# Nanobody designs against a Latilactobacillus head-tail connector protein

Target, the head-tail connector protein (possibly one domain of it): MADERIAEILETVKMNLRIDWKDDDGLIKHKIKRSFKYFETITGATLDFDDDSAELELLLERVRYDWNNALDDFEVNFKREIFALIMTKAVEAEPNGED

Starting nanobody, numbered sequentially rather than by an antibody scheme: EVQLVESGGGLVQTGGSLRLSCTASGSLSRFLGMGWYRQVPGTQYELVAGITGSGIIVYEDSVKGRFTISRDNAKNTLYLQMNSLKPEDTGMYYCAGLFRGSSPPSWGQGTQVTVSS

Predicted structure:
Amino acid sequence: MADERIAEILETVKMNLRIDWKDDDGLIKHKIKRSFKYFETITGATLDFDDDSAELELLLERVRYDWNNALDDFEVNFKREIFALIMTKAVEAEPNGED
Amino acid sequence: EVQLVESGGGLVQTGGSLRLSCTASGSLSRFLGMGWYRQVPGTQYELVAGITGSGIIVYEDSVKGRFTISRDNAKNTLYLQMNSLKPEDTGMYYCAGLFRGSSPPSWGQGTQVTVSS
Repeated sequence: MADERIAEILETVKMNLRIDWKDDDGLIKHKIKRSFKYFETITGATLDFDDDSAELELLLERVRYDWNNALDDFEVNFKREIFALIMTKAVEAEPNGED
Repeated sequence: EVQLVESGGGLVQTGGSLRLSCTASGSLSRFLGMGWYRQVPGTQYELVAGITGSGIIVYEDSVKGRFTISRDNAKNTLYLQMNSLKPEDTGMYYCAGLFRGSSPPSWGQGTQVTVSS
């Protein structure tokens, strides 16, 4: 993941969490990177995390759960979305995947 | 390419049970996600139950408590145990799976489940 994209996602995370200080930027970036790796691992794919994508929405939620010390609950609460991402993203990764 | 073959469908009375099987031509230990989908012709596919390679299990609300997804890696087989069947469970049931190194997801040809009143 490019450093420029991580910086964009960091600002989105801070906005969503109402964080206006810089002292935790390194910690939050680390949480963002962990979540990138998590989703690429469970999907077996390189993901783009484009604006408005399902994977970006899920990444932002996982980082929020991580920030709130609630990461153990993320998979339970988003299991349907995680399963859908796995099955749909493989299709979307091919130019003419099945609908 | 992984091939999936379903079996175990049939005609059963309301309240009955069926066990669907989905046998893969390759090792199940390589799957990233597998699931059972159902369709009444002319409608959209509905996820019934799914399992990820990491062990996350999901069920559609209407089947929770009645259906159980499981796997047997030694037999390369995914199961759907269906208990307390209702007429609304009638449909063609498909197994689908995404396997590492294989894209797009593989789909079986389906097995018919019919639940009579």

Nothing here is measured; all structures and effects on binding are model predictions.

## 1. Positions 97 and 103

Replacing G with L at position 97 and S with I at position 103, both in the binder's CDR3, is strongly disfavored by the calculation. G97 grazes target M87, and S103 hydrogen-bonds to the backbone of target A90, which an isoleucine side chain cannot do. No reliable pose emerges, and the starting sequence remains the working design.

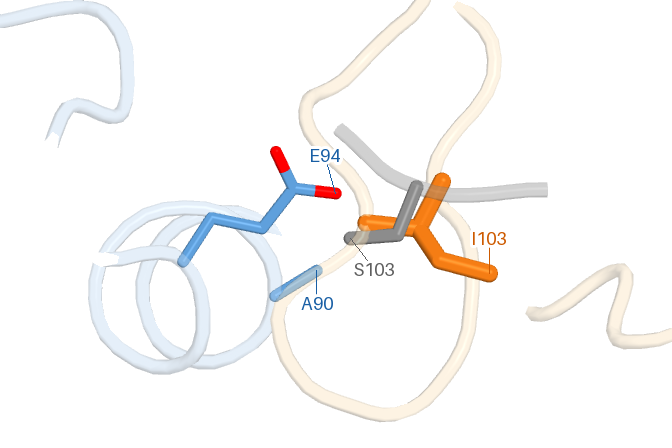
S to I at position 103 near target A90 and E94, overlaid on the earlier pose, with the old side chain gray, the new orange and target residues blue. Here and below, any dashes link polar atoms that lie close in one sampled model; the description keeps to bonds found in a majority of the models.

## 2. Positions 56 and 57

I to W at position 56 with I to N at position 57, both in CDR2, ranks far lower. Binder I56 lies against target E75, K79 and I82, while I57 only brushes K79. Tryptophan may be too bulky, but the pair yields no dependable complex to inspect and is dropped.

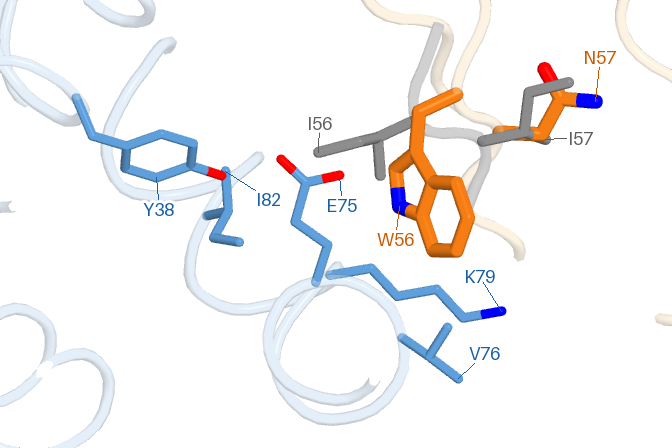
I to W at position 56 and I to N at position 57, overlaid on the earlier pose near target E75, K79 and I82.

## 3. Positions 50 and 56

G to I at position 50 and I to V at position 56 together are predicted to impair binding severely. In CDR2, the first adds bulk where glycine skims target F83, and the second shortens a packing side chain. The binder cannot be placed with confidence, and neither is kept.

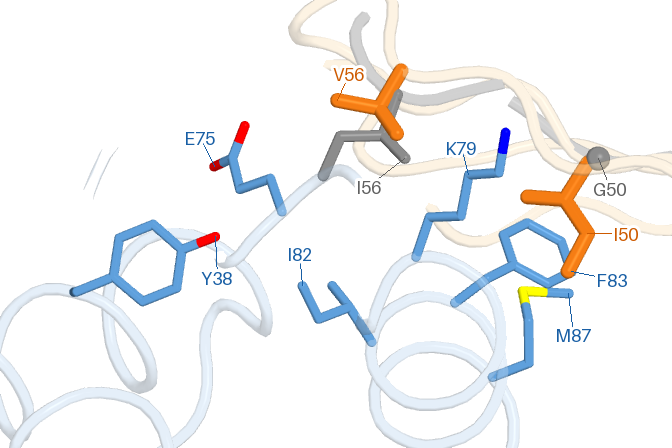
G to I at position 50 and I to V at position 56, overlaid on the earlier pose near target K79, I82 and F83.

## 4. Positions 52 and 103

With T to Y at position 52 and S to L at position 103, the modelled interaction gets much weaker. Binder T52 in CDR2 rests on target I86, perhaps with no room for a ring, and the serine that bonds to target A90 is again removed. The pose is unresolved and the pair is discarded.

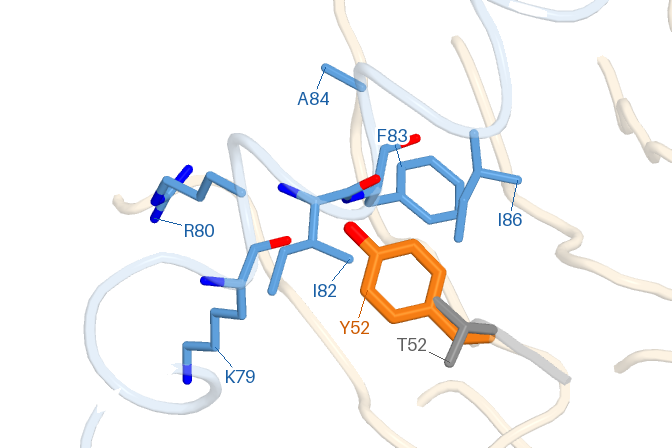
T to Y at position 52, overlaid on the earlier pose near target I82, F83 and I86.

## 5. Position 54

S to I at position 54 is predicted to improve binding. This CDR2 serine has no consistent contact, whereas isoleucine reaches target Y38 and I42, and binder T52 gains packing against target F83. Covering more hydrophobic surface is the likely benefit. This becomes the working design.

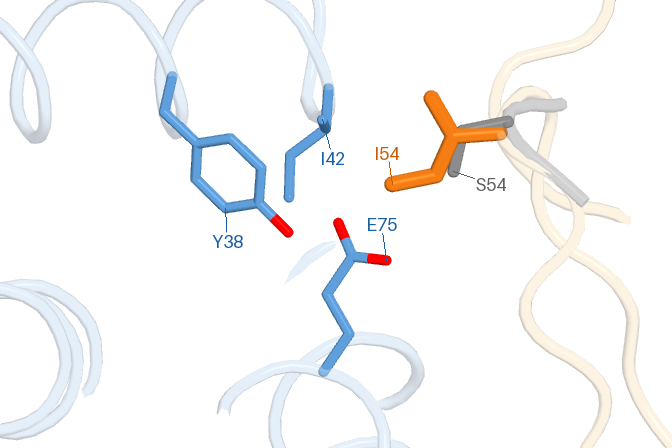
S to I at position 54, with target Y38, I42 and E75.

## 6. Position 50

G to A at position 50 ranks far below the working design. A single methyl group beside target F83 is enough to leave no credible pose. The site may be too tight for a side chain, or may need a backbone shape that glycine permits. G50 stays.

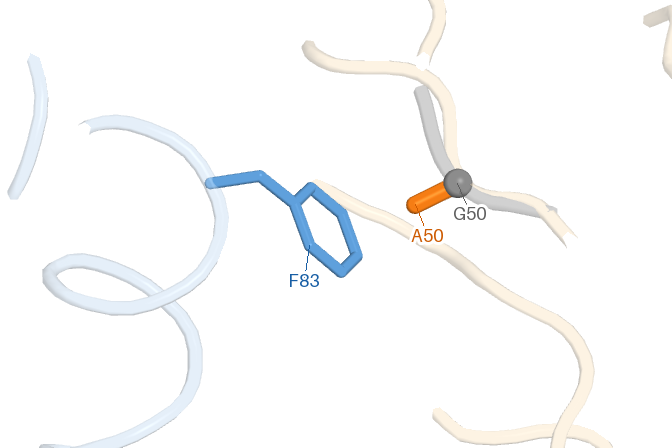
G to A at position 50, overlaid on the earlier pose beside target F83.

## 7. Positions 51 and 54

I to L at position 51 plus I to L at position 54 is expected to reduce affinity. Binder residue 51 only grazes target F83 either way. L54 keeps target I42 but loses Y38, and binder T52 and V58 lose their packing on F83, although binder L98 gains target A90. The changed branching may seat CDR2 less well, so both isoleucines stay.

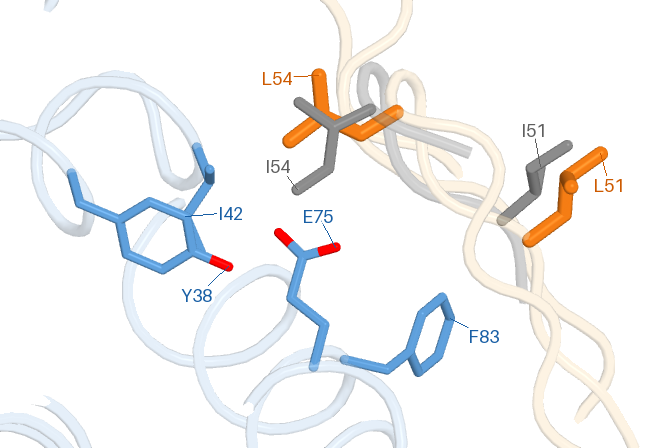
I to L at positions 51 and 54, with target Y38, I42 and F83.

## 8. Positions 50 and 59

G to A at position 50 combined with Y to Q at position 59 is heavily disfavored by the calculation. Binder Y59 in CDR2 hydrogen-bonds to target R80 through its backbone, but the variant has no trustworthy pose and is set aside. Alanine alone already has this effect, so little is learned about glutamine.

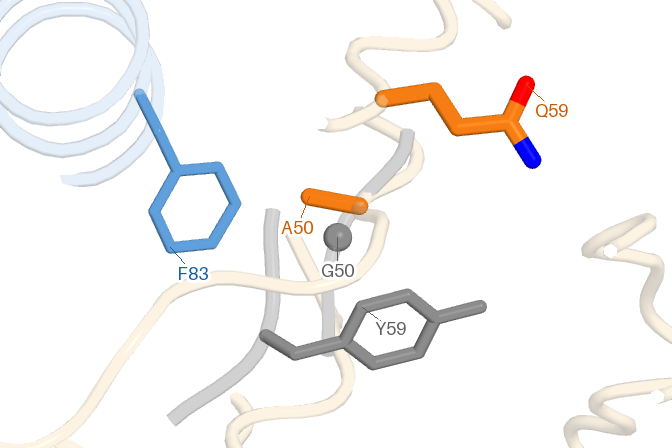
G to A at position 50 and Y to Q at position 59, with target F83.

## 9. Position 51

I to P at position 51 is predicted to impair binding sharply. Binder I51 hardly meets target F83, so lost contact is an unlikely reason for the absence of a reliable pose. Proline removes a backbone NH and may distort the strand supporting CDR2. I51 is retained.

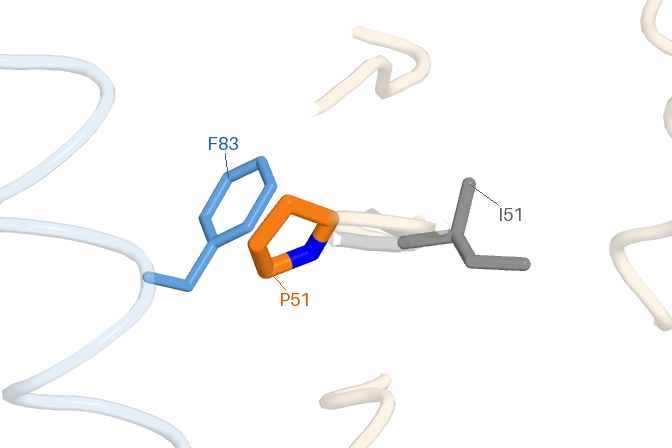
I to P at position 51, overlaid on the earlier pose near target F83.

## 10. Position 97

The modelled interaction gets far weaker with G to P at position 97. Glycine makes only glancing contact with target M87, yet neither proline nor the earlier leucine-containing pair gives a convincing complex. The base of CDR3 may need glycine's small size or flexibility, and G97 stays.

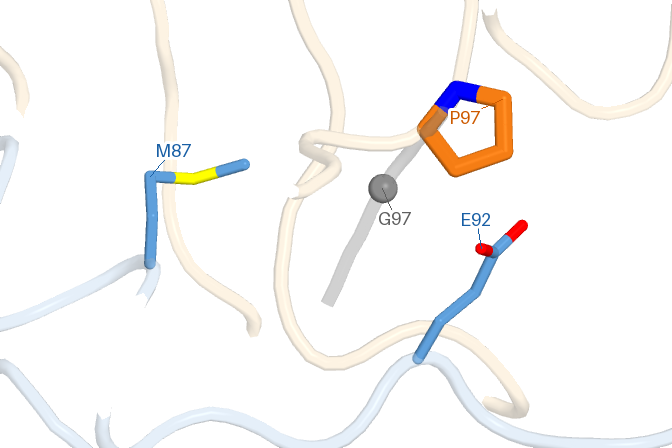
G to P at position 97, with target M87 and E92.

## 11. Position 98

L to H at position 98 is favored by the calculation. In CDR3, leucine packs against target I86; histidine instead hydrogen-bonds to that residue's backbone and lies against target K89. A ring offering both a polar atom and a packing surface plausibly suits this spot. H98 joins the working design.

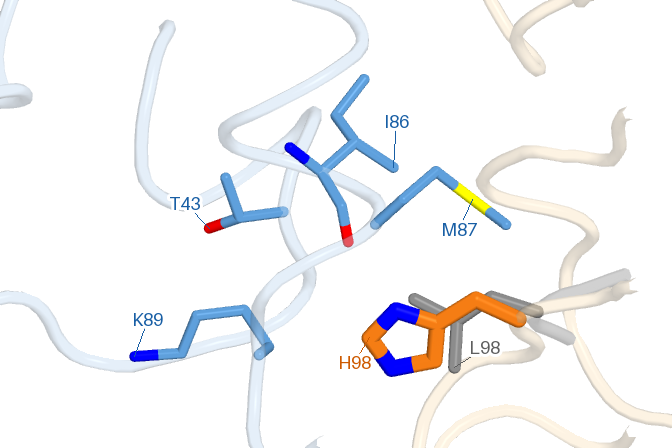
L to H at position 98, with target I86, M87 and K89.

## 12. Positions 98 and 104

H to S at position 98 with P to G at position 104 ranks about level with the working design. Binder S98 loses the hydrogen bond and only skims target I86, M87 and A90, while residue 104 stays in light contact with target A90 and V91. Either the histidine's contacts are dispensable or glycine offsets their loss. The pair is not adopted.

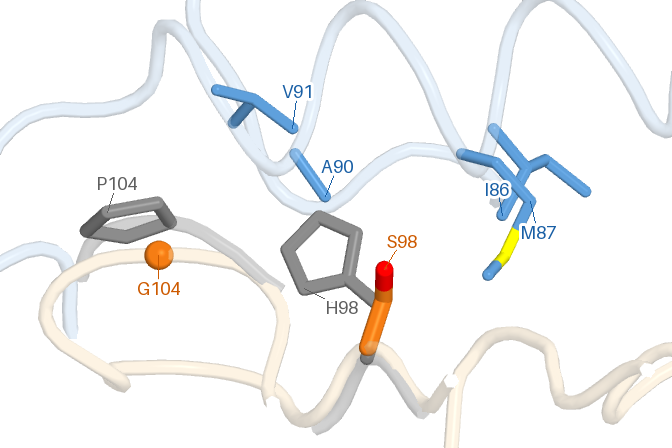
H to S at position 98 and P to G at position 104 near target I86, M87, A90 and V91, with the old binder overlaid on the new pose.

## 13. Positions 32 and 105

L to Y at position 32 and P to L at position 105 are together expected to enhance affinity. In CDR1, tyrosine covers target T43 and G44, as leucine does. In CDR3, L105 keeps proline's contact with target A90 and adds M87. The extra nonpolar packing may help, though the credit cannot be divided. Both are carried forward.

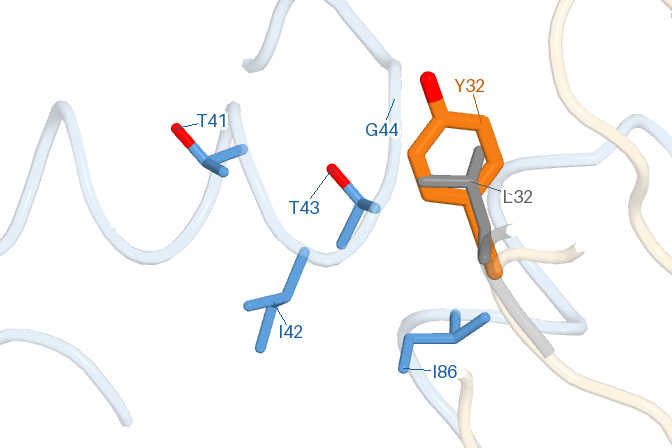
L to Y at position 32, with target I42, T43 and G44.

## 14. Position 28

L to I at position 28 leaves predicted binding essentially unchanged. Neither side chain at this CDR1 position makes lasting contact with the target, which fits the neutral result. L28 stays.

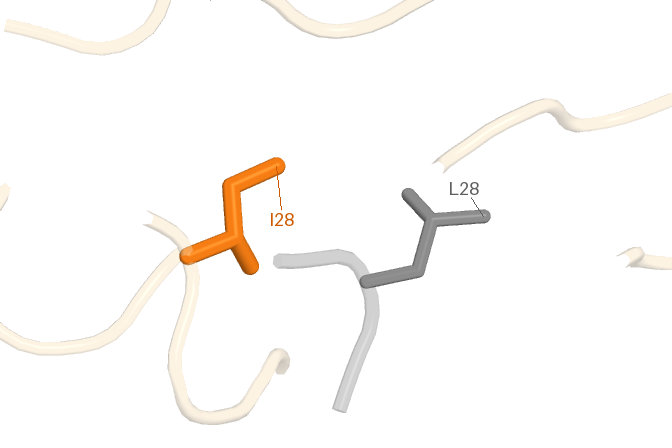
L to I at position 28, with the old binder overlaid on the new pose and no target residue close enough to draw.

## 15. Positions 56 and 104

I to L at position 56 with P to G at position 104 ranks higher. Binder L56 meets the same target E75, K79 and I82, G104 just brushes target A90, and the backbone of binder I57 gains a hydrogen bond to target K79. A subtle reseating of the loops could explain the gain, but neither replacement is isolated. Both enter the working design.

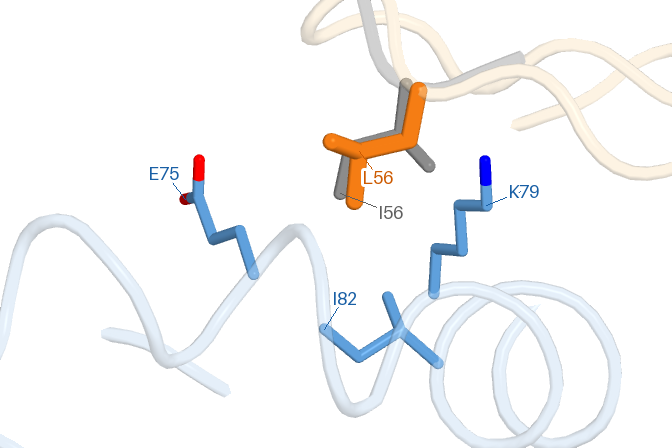
I to L at position 56, with target E75, K79 and I82.

## 16. Positions 32 and 56

Y to I at position 32 and L to K at position 56 are predicted to impair binding greatly. The binder gives up its ring over target T43 and G44 and puts a positive charge where leucine meets target K79. Repulsion may outweigh attraction to target E75, but no reliable pose is available to check. Neither is kept.

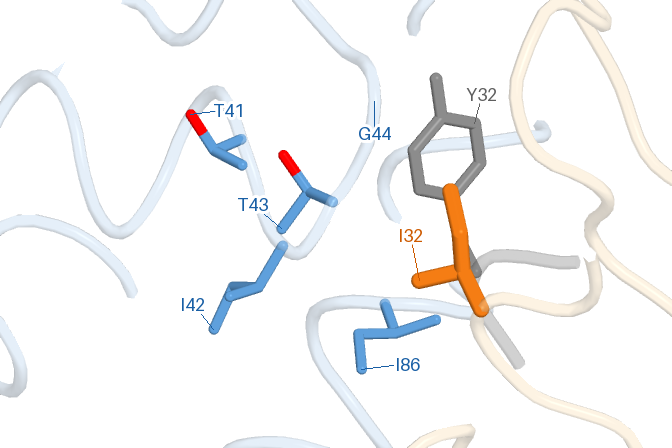
Y to I at position 32, with target I42, T43 and G44.

## 17. Positions 32 and 104

The modelled interaction gets weaker with Y to V at position 32 and G to A at position 104. Binder V32 holds target T43 and picks up I86 but leaves G44, while A104 forms a backbone-to-backbone hydrogen bond with target A90. The new contacts evidently do not compensate, perhaps because valine covers the target's loop less well. The working design stands.

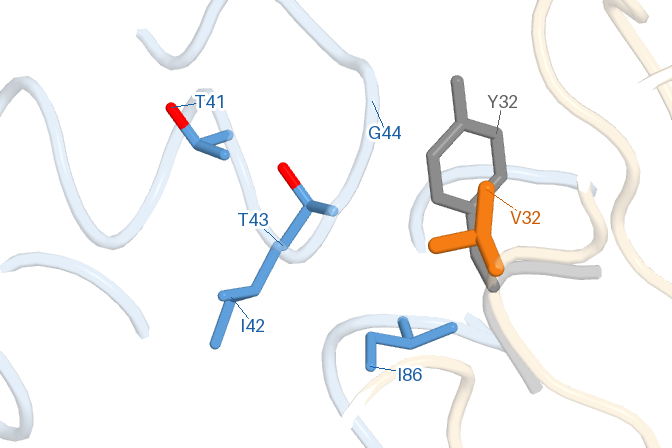
Y to V at position 32, with target T43, G44 and I86.

## 18. Position 56

L to H at position 56 is disfavored by the calculation. Histidine hydrogen-bonds to target E75 and still lies against E75 and K79, but loses I82. Binder I54 also loses target I42, while binder H98 gains packing on target I86. Hydrophobic contact around CDR2 seems worth more than the new bond, so L56 stays.

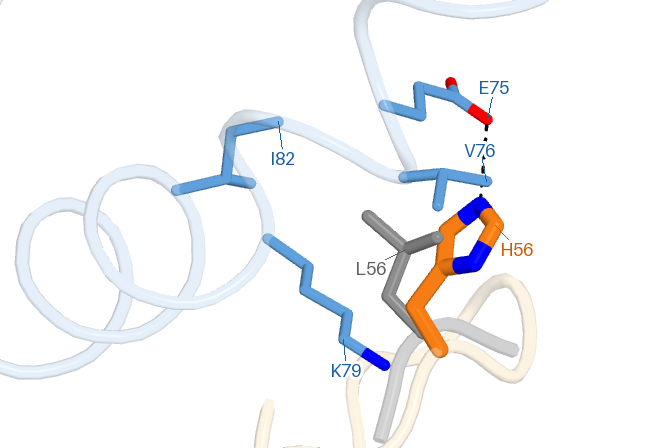
L to H at position 56, with target E75, K79 and I82.

## The final design and what this target wants

Design 15 is the best overall, ranking far above the start with a confidently predicted interface. It carries Y32, I54, L56, H98, G104 and L105.

Final sequence: EVQLVESGGGLVQTGGSLRLSCTASGSLSRFYGMGWYRQVPGTQYELVAGITGIGLIVYEDSVKGRFTISRDNAKNTLYLQMNSLKPEDTGMYYCAGHFRGSSGLSWGQGTQVTVSS

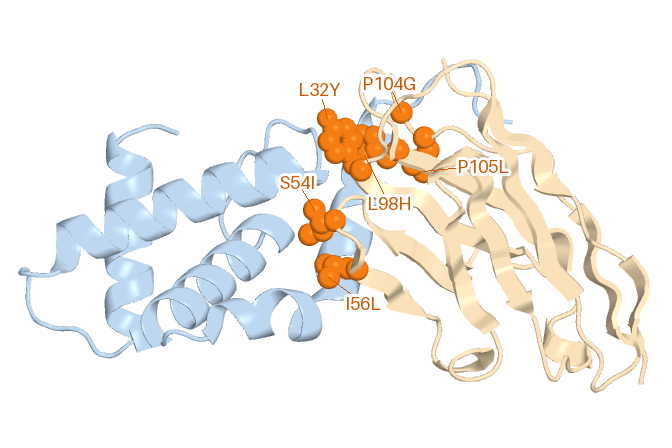
The final complex, with the target pale blue, the binder pale orange and side chains that differ from the start as orange spheres.

The predictions favor nonpolar cover of the target's helices. Binder I54 meets target I42, L56 reaches I82, and L47, T52 and V58 surround F83, with T52 also on I86. Binder L105 covers target M87 and A90, and Y32 lies over T43 and G44. Of the residues tried, leucine at 56 and tyrosine at 32 fare best, though each arrives in a pair.

Polar contacts complete the modelled interface. Target K79 and R80 bond to the backbones of binder I57 and Y59, and R80 forms a salt bridge with binder D61, despite the like charge of binder K64 nearby. Histidine is favored over leucine at binder position 98, where it bonds to the backbone of target I86, although that bond may not be essential.

The calculations favor keeping binder G50, I51 and G97, even though they make little contact. They argue against trading hydrophobic packing at position 56 for a hydrogen bond. Tryptophan, valine or lysine at 56, tyrosine at 52, β-branched residues at 32 and hydrophobic residues at 103 also call for caution, but appear only in disfavored pairs.